User: A valine wedged between a proline and a glycine marks a surface loop of acylphosphatase, the target of this nanobody.

The target sequence: MTDTGESVRARILVSGHVQGVGYRAFTCRMAASRGVTGHVENLDGGQVAVDAEGNRGVLEEFLSDLKKGPVGSRVTQVQVEWSRATGRSQAFTIKQ

The starting nanobody: DVQLVESGGGLVQPGGSLRLSCAASGFTLSDYAMGWFRQAPGKEREFIGSILVSLNFTFYAVSEKGRFTISRDNSKNTLYLQMNSLRPEDTAVYYCAARDSESPSGSSDYWGQGTLVTVSS

Modelled complex:
């Protein structure tokens, strides 16, 4: 018996030593493994932005991945804004 | 204790290939996330690629697509970086790094001493 969970959206801002350390590739891999859709991009000034959609419980696990980060990174802050899913994303991609 | 020792660096001509090794001791390779990095003179350390050993998944810097391949040999507890089509700008000290999957974020990465790769005629 499967539970049909409602999709939500997380707009996430990651701060720390998170550029040049494989953070976007890590994020994309974790999203793919969990069935999360959306995208990740580097921002000017050194932060990483993640826009993700999926089941709330799955996104919470994904956030835990993002707070850890890949080897070589140092995550100092993760800010999350929750909202209604748009349903527009079909996969998880690296933007730019 | 955990130790990582890189080897296999050296002088190679442009267009050549080289395989680097990272011998791990003090832990089982399959219990750690592992990555390769490099640092050229006067530059910041640069990510090359990583492997999530529990799922045998690899991911690479976008710029390194198609030239470098990460692999492992669990029987030798060794991680490899196969580098093809080498260019002078690949000249750097190459490092492997490990993070225990259960460690708090960012506080317990292990790093090797590095192995020098020089790409020059």
């Amino acid at each position: 018996m499967t539970d049909t969970g409602e999709s939500v959206r997380a707009r996430i801002l990651v701060s720390g030593h998170v550029q040049g350390v494989g953070y976007r590739a890590f994020t994309c891999r974790m999203a793919a493994s969990r069935g999360v859709t959306g995208h990740v991009e580097n921002l000017d000034g050194g932060q990483v932005a993640v826009d993700a959609e999926g089941n709330r419980g799955v996104l919470e696990e994904f956030l835990s991945d993002l707070k850890k980060g890949p080897v070589g990174s140092r995550v100092t802050q993760v800010q999350v804004e929750w909202s209604r899913a748009t349903g527009r994303s079909q996969a998880f991609t690296i933007k730019q | 204790d955990v130790q990582l020792v890189e080897s296999g660096g050296g002088l190679v001509q442009p267009g050549g290939s080289l395989r680097l090794s990272c011998a791990a001791s003090g832990f089982t390779l399959s219990d750690y996330a592992m990555g390769w990095f490099r640092q050229a003179p006067g530059k910041e350390r640069e990510f090359i690629g990583s492997i999530l050993v529990s799922l045998n998944f690899t991911f690479y810097a976008v710029s390194e697509k198609g030239r470098f391949t990460i692999s492992r040999d669990n029987s030798k507890n060794t991680l490899y970086l196969q580098m093809n089509s080498l260019r002078p700008e690949d000249t750097a000290v190459y490092y492997c790094a490990a993070r225990d999957s259960e460690s708090p974020s960012g506080s317990s990465d292990y790093w090797g001493q590095g192995t020098l790769v020089t790409v020059s005629s």

How do they meet?

Model: All structures and outcomes here are computed predictions, and experiments might show otherwise. Numbering runs sequentially along each chain, without an antibody scheme.

That valine is the target's Val71. It touches the binder's framework Phe37, along with Arg99 and Asp109 in CDR3, the third binding loop. Binder Arg99, Ser101, Ser105 and Asp109 form hydrogen bonds along the target stretch from Lys67 to Ser73. Nearby, binder Phe47 rests on target Val21 and Gly22, while binder Phe57 and Phe59 cover the target helix bearing Ala25, Phe26 and Arg29.

User: What does A33M+L52I do, in CDR1 and CDR2?

Model: It scores far above the start and becomes the baseline, the design that variants are built on and compared with. Binder Ala33 has no consistent contact, whereas Met33 reaches target Phe26, Pro70 and Val71. Binder Leu52 grazes target Met30, while Ile52 rests on Phe26. Binder Trp111 loses target Gly72. Better coverage of this hydrophobic patch probably helps, though the two mutations' shares cannot be separated.

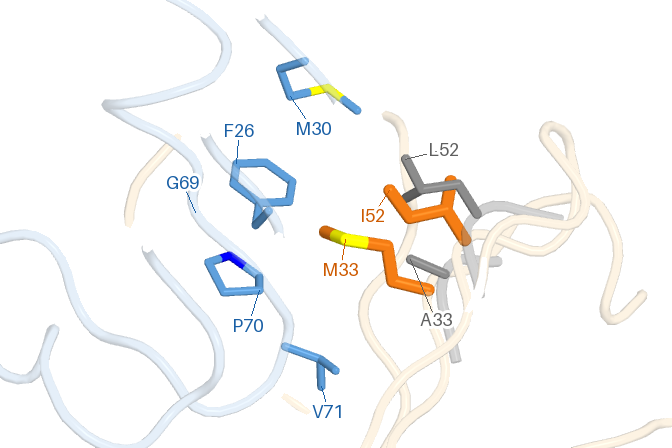
A33M+L52I beside target Phe26, Met30, Pro70 and Val71, with old side chains gray, new ones orange and target residues blue. Throughout, dashed lines are the polar contacts of just the one model drawn; a bond that most other predictions lack is treated as absent in the text.

User: And I52T+D109N?

Model: This variant falls far below the baseline, with no reliable placement on the target. Threonine makes the contact with target Phe26 more polar, and asparagine removes the charge from a residue that hydrogen-bonds to the backbone of target Gly72. Either could be responsible.

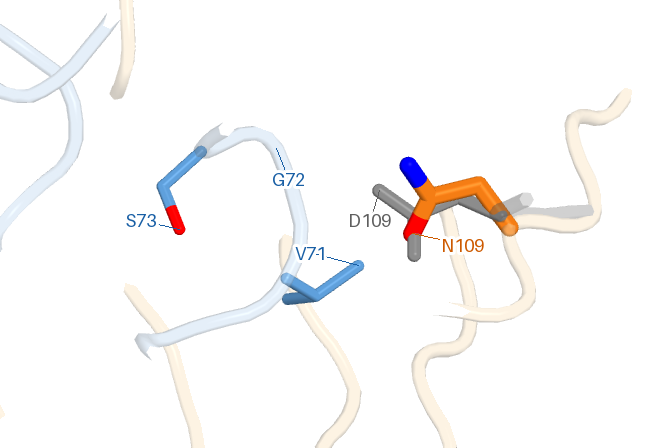
D109N laid onto the baseline pose, near target Val71, Gly72 and Ser73.

User: How does R99Y fare in CDR3?

Model: It underperforms heavily in silico. Binder Arg99 hydrogen-bonds to the backbone of target Lys68, Gly69, Pro70 and Ser73 and lies against Pro70 and Val71. With tyrosine, no dependable complex emerges, presumably because its hydroxyl cannot replace arginine's fan of hydrogen-bond donors.

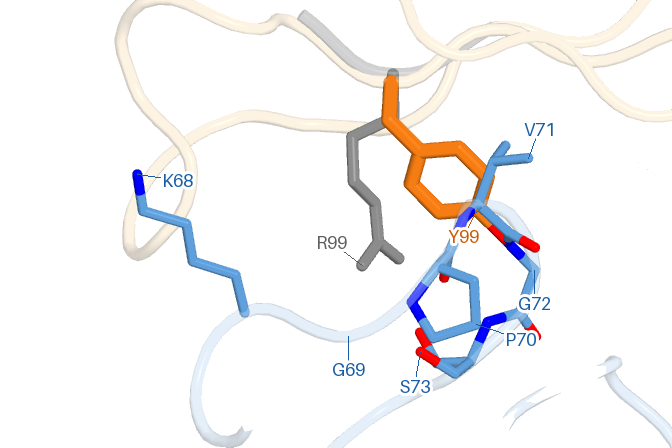
R99Y overlaid on the baseline pose, with target Lys68 through Ser73.

User: What about A97M, at the base of CDR3?

Model: It scores below the baseline. Binder Met97 presses on target Val71, which alanine only brushes, and binder Phe47 and Ser50 also gain that valine. However, binder Met33 loses target Pro70 and Val71, and binder Phe47 trades target Gly22 for Gly72. The added bulk may displace more useful packing.

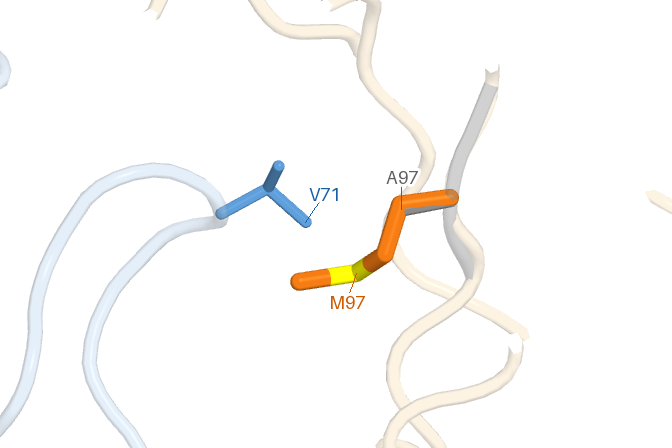
A97M at target Val71, with the old binder laid onto the new pose.

User: What happens with F59N+S101T, in CDR2 and CDR3?

Model: The pair scores far below the baseline. Binder Phe59 covers target Gly22, Ala25 and Phe26, whereas Asn59 meets Ala25 and Arg29. Binder Ile52 also loses target Phe26. At binder position 101, serine and threonine alike only skim target Lys68. Losing the aromatic ring is a plausible cause, but it is not tested alone.

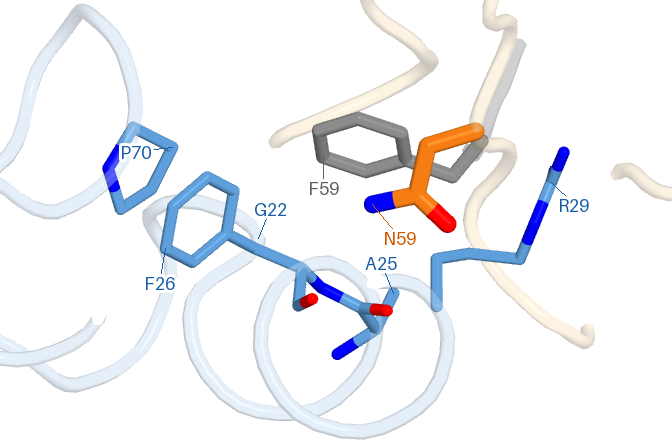
F59N among target Gly22, Ala25, Phe26, Arg29 and Pro70.

User: How does M33I compare?

Model: It underperforms the baseline in silico. Methionine's packing against target Phe26, Pro70 and Val71 gives way to faint contact with Gly69 and Val71, and binder Phe37 loses target Gly72. Isoleucine is shorter and branches near the backbone, so it probably cannot span the patch.

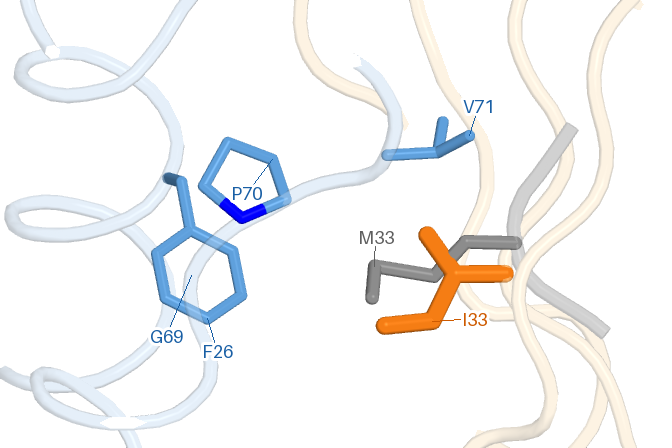
M33I facing target Phe26, Gly69, Pro70 and Val71.

User: And D109V?

Model: That mutation lands far below the baseline. Binder Asp109 lies against target Val71 and hydrogen-bonds to the Gly72 backbone. Its replacement hardly reaches Val71, and a nonpolar side chain cannot form that bond, which likely explains the drop. New contacts from CDR2 to target Arg29, Met30 and Pro70 do not compensate.

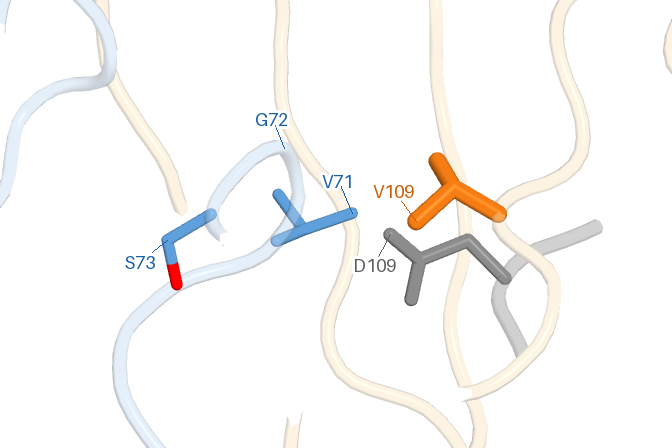
D109V next to target Val71, Gly72 and Ser73.

User: What of G35L+S105Y, in CDR1 and CDR3?

Model: It scores far below the baseline, and its binding arrangement is uncertain. In the baseline, binder Gly35 just reaches target Val71, and binder Ser105 sits against target Lys67. Both replacements are much larger, so either site could be crowded.

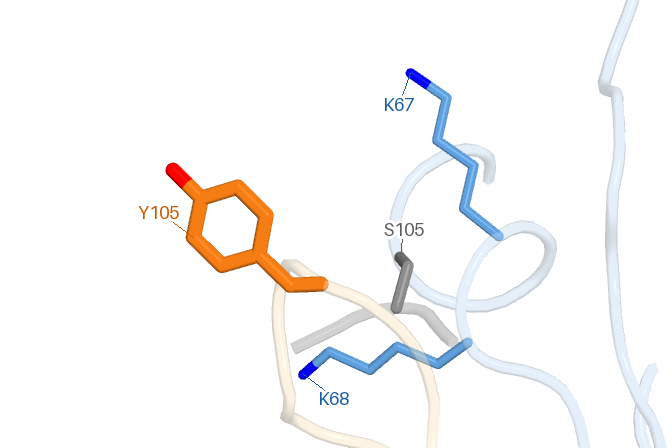
S105Y placed on the baseline pose, beside target Lys67 and Lys68.

User: How about M33V+D109N?

Model: In silico it underperforms by a wide margin, leaving no trustworthy pose. Valine probably lacks methionine's reach toward target Phe26 and Pro70, while neutral asparagine may be a poorer partner for the backbone of target Gly72. Their effects are not separated.

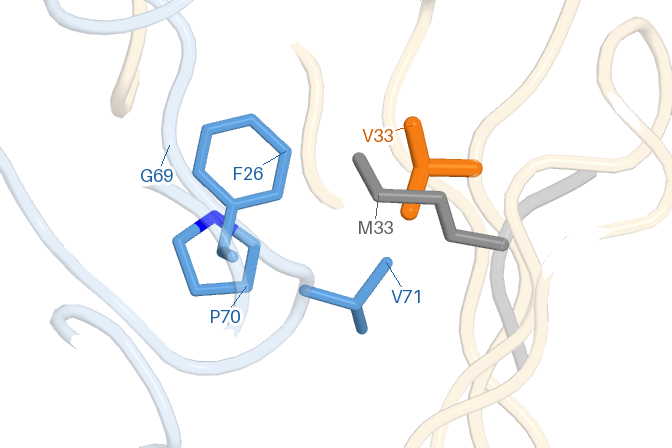
M33V with target Phe26, Gly69, Pro70 and Val71.

User: What does G35H do alone?

Model: It scores far below the baseline. Binder Gly35 lies at the edge of target Val71, and with histidine there, the nanobody finds no convincing position. Glycine's lack of a side chain probably leaves room that the target loop needs.

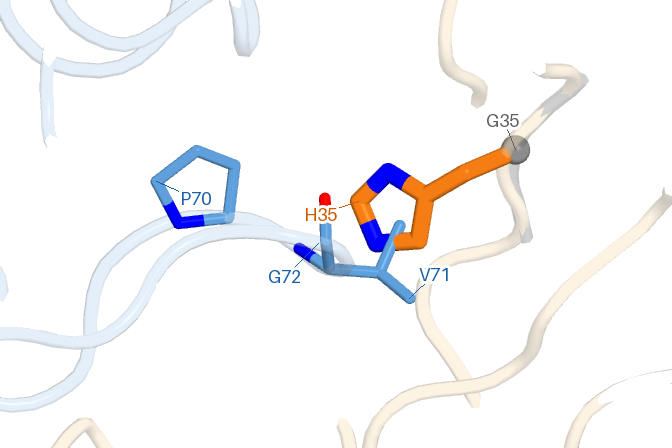
G35H superimposed on the baseline pose, near target Pro70, Val71 and Gly72.

User: And M33L?

Model: Leucine underperforms sharply in silico. It loses methionine's contact with target Phe26 and only grazes Gly69, Pro70 and Val71. Binder Phe37 and Phe59 also lose target Gly72 and Gly22, respectively. Similar size and hydrophobicity seem insufficient without methionine's flexible, unbranched shape.

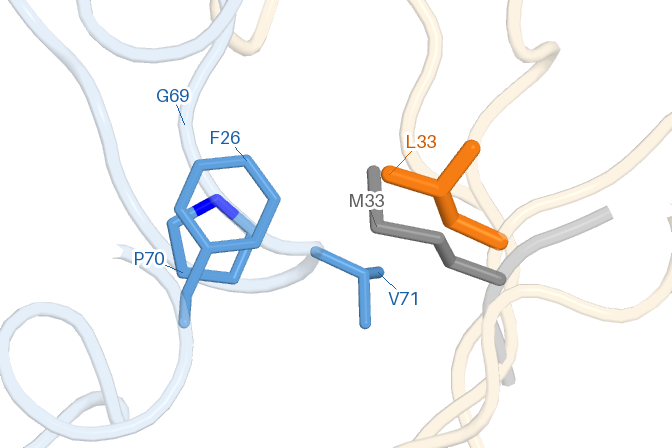
M33L opposite target Phe26, Gly69, Pro70 and Val71.

User: Where does M33I+S105V rank?

Model: It scores far below the baseline, with no credible docking. Binder Met33 normally spans target Phe26, Pro70 and Val71, and binder Ser105 adjoins target Lys67. Since M33I alone costs less, Val105 probably adds a penalty, perhaps by putting a branched, nonpolar group against polar backbone.

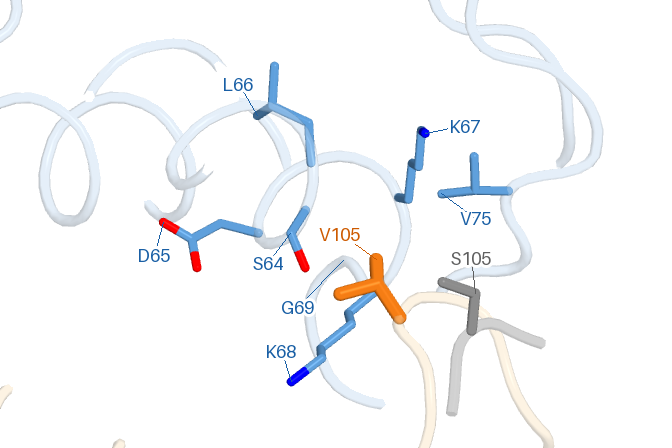
S105V laid onto the baseline pose, with target Ser64 through Gly69 and Val75.

User: What about M33W?

Model: It comes in below the baseline. Tryptophan keeps target Phe26 and adds Met30 and Lys68, but gives up Pro70 and Val71. Together with the other substitutions here, this suggests that methionine's value lies in bridging the helix and the Pro70–Val71 part of the target loop.

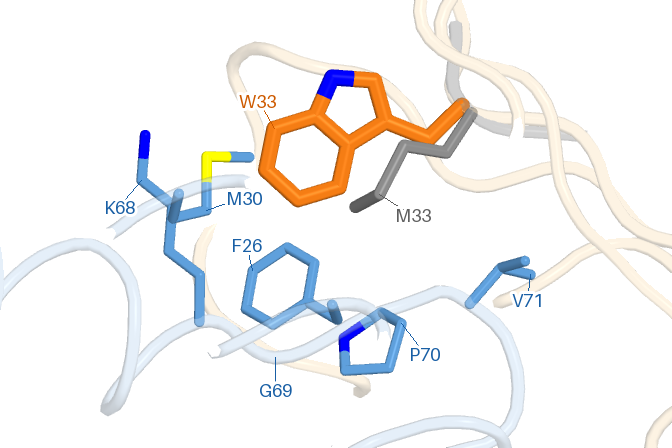
M33W amid target Phe26, Met30, Lys68, Pro70 and Val71.

User: How does S103Q+D109L do, within CDR3?

Model: It underperforms greatly in silico. Binder position 103 skims target Lys68 before and after. Binder Leu109 keeps contact with target Val71 but loses the Gly72 hydrogen bond. Binder Met33 also slips off target Pro70 and Val71, and binder Phe59 off target Ala25. The resemblance to D109V points toward the missing bond, although Gln103 may contribute.

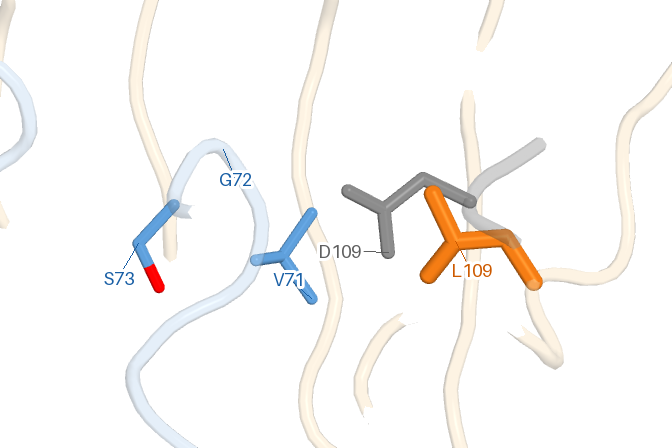
D109L beside target Val71, Gly72 and Ser73.

User: And R99G+D109G?

Model: This variant scores far below the baseline and has no well-defined pose. The glycines remove side chains that touch target Val71 and hydrogen-bond to the surrounding backbone, probably leaving that loop unanchored. They may also make CDR3 floppier.

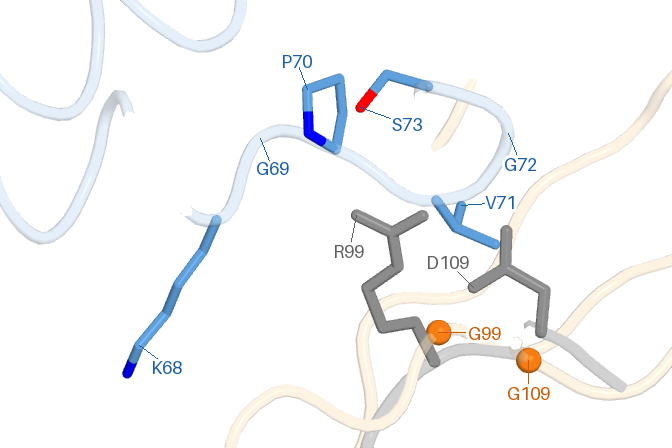
R99G+D109G overlaid on the baseline pose, with target Lys68 through Ser73.

User: What does I52W do?

Model: It scores below the baseline. Tryptophan retains isoleucine's contact with target Phe26 and adds Met30, while binder Phe57 gains target Met30 and binder Phe59 gains target Pro70. These contacts do not explain the decline.

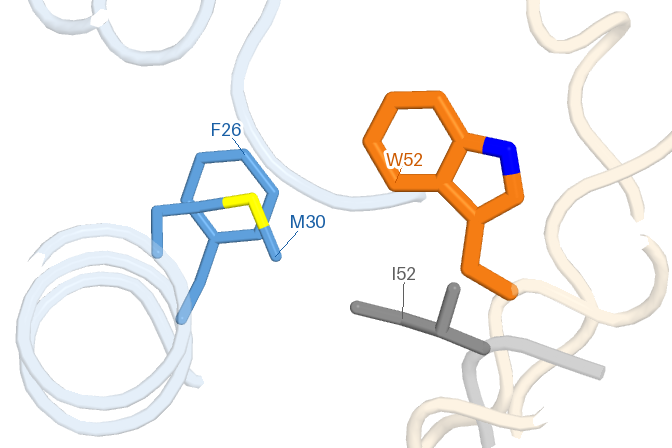
I52W against target Phe26 and Met30.

User: How about L29I, in CDR1?

Model: It outperforms the baseline in silico and is carried forward with A33M+L52I. Neither leucine nor isoleucine here touches the target consistently. Elsewhere, binder Phe57 gains target Ser33, binder Phe59 exchanges target Gly22 for Arg29 and Pro70, and binder Ile52 leaves target Phe26. The effect may be indirect, through how the binding loops settle.

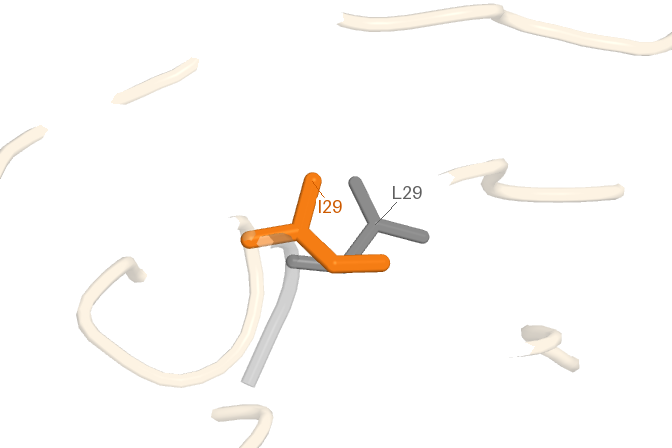
L29I, with no target residue near enough to draw.

User: What happens with T58W+R99T, in CDR2 and CDR3?

Model: It falls far below the new baseline and cannot be placed reliably. Binder Thr58 only brushes target Arg29, whereas binder Arg99 bonds along the target loop. Threonine is probably too short to take over those bonds, though the bulky tryptophan could also interfere.

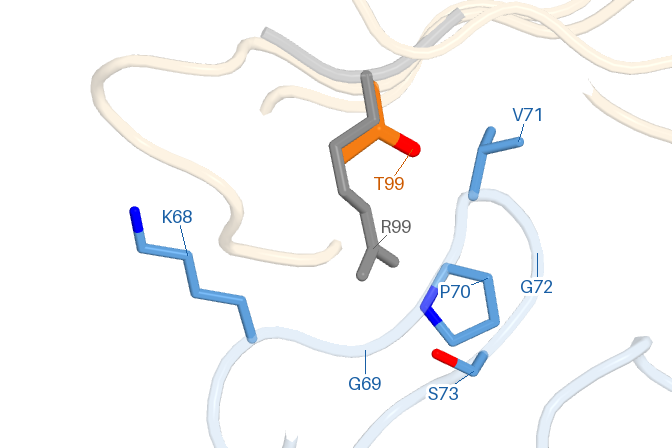
R99T set on the baseline pose, beside target Lys68 through Ser73.

User: And E102W, in CDR3?

Model: It underperforms the baseline in silico. Binder Glu102 has no lasting target contact, and tryptophan gains only a glancing one with target Lys68. Meanwhile, binder Ser105 loses a hydrogen bond to the backbone of target Val75, suggesting that the mutation disturbs CDR3.

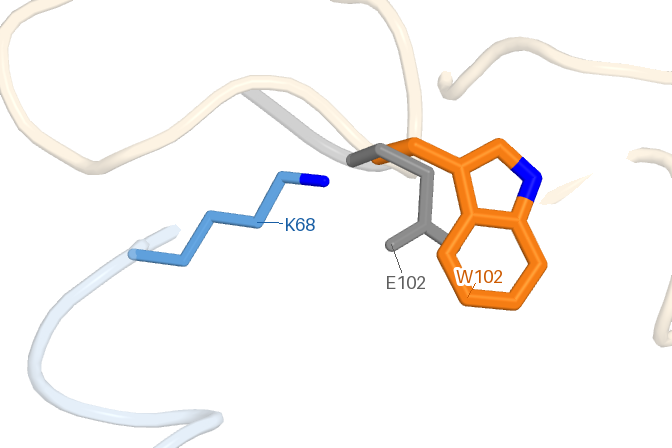
E102W near target Lys68.

User: Which design ranks highest overall?

Model: A33M+L52I+L29I does. It scores far above the start, with moderate confidence in its predicted interface.

Its sequence: DVQLVESGGGLVQPGGSLRLSCAASGFTISDYMMGWFRQAPGKEREFIGSIIVSLNFTFYAVSEKGRFTISRDNSKNTLYLQMNSLRPEDTAVYYCAARDSESPSGSSDYWGQGTLVTVSS

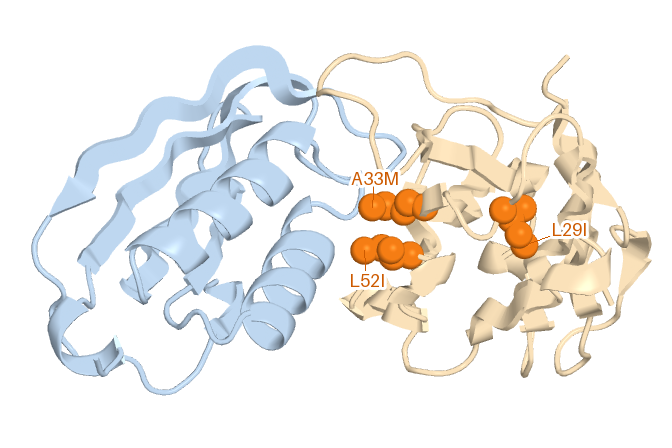
The whole final complex, with the target pale blue, the binder pale orange and side chains that differ from the start as orange spheres.

User: What does this target want from a binder?

Model: The predictions favor hydrophobic packing around target Val71, combined with hydrogen bonds to the neighboring backbone. On the binder, that means a long arginine donor at 99, an aspartate acceptor at 109 and glycine at 35, apparently to leave room. Binder Ser101 and Ser105 add hydrogen bonds, although neither is varied alone.

They also favor a flexible methionine at binder position 33, linking target Phe26 to Pro70 and Val71. Binder Phe37, Phe47 and Trp111 supply aromatic surfaces for the target loops, while Phe57, Phe59 and a medium-sized Ile52 cover the helix. Away from the interface, isoleucine is preferred to leucine at binder position 29.

The changes to avoid in the binder, by these predictions, are replacing Arg99 or Asp109, putting branched or oversized residues at 33, and adding bulk at 35, 52, 97 or 102. A polar replacement for Phe59 is also suspect. Extra contact alone does not ensure better predicted binding, especially when it costs the packing and hydrogen bonds around target Val71.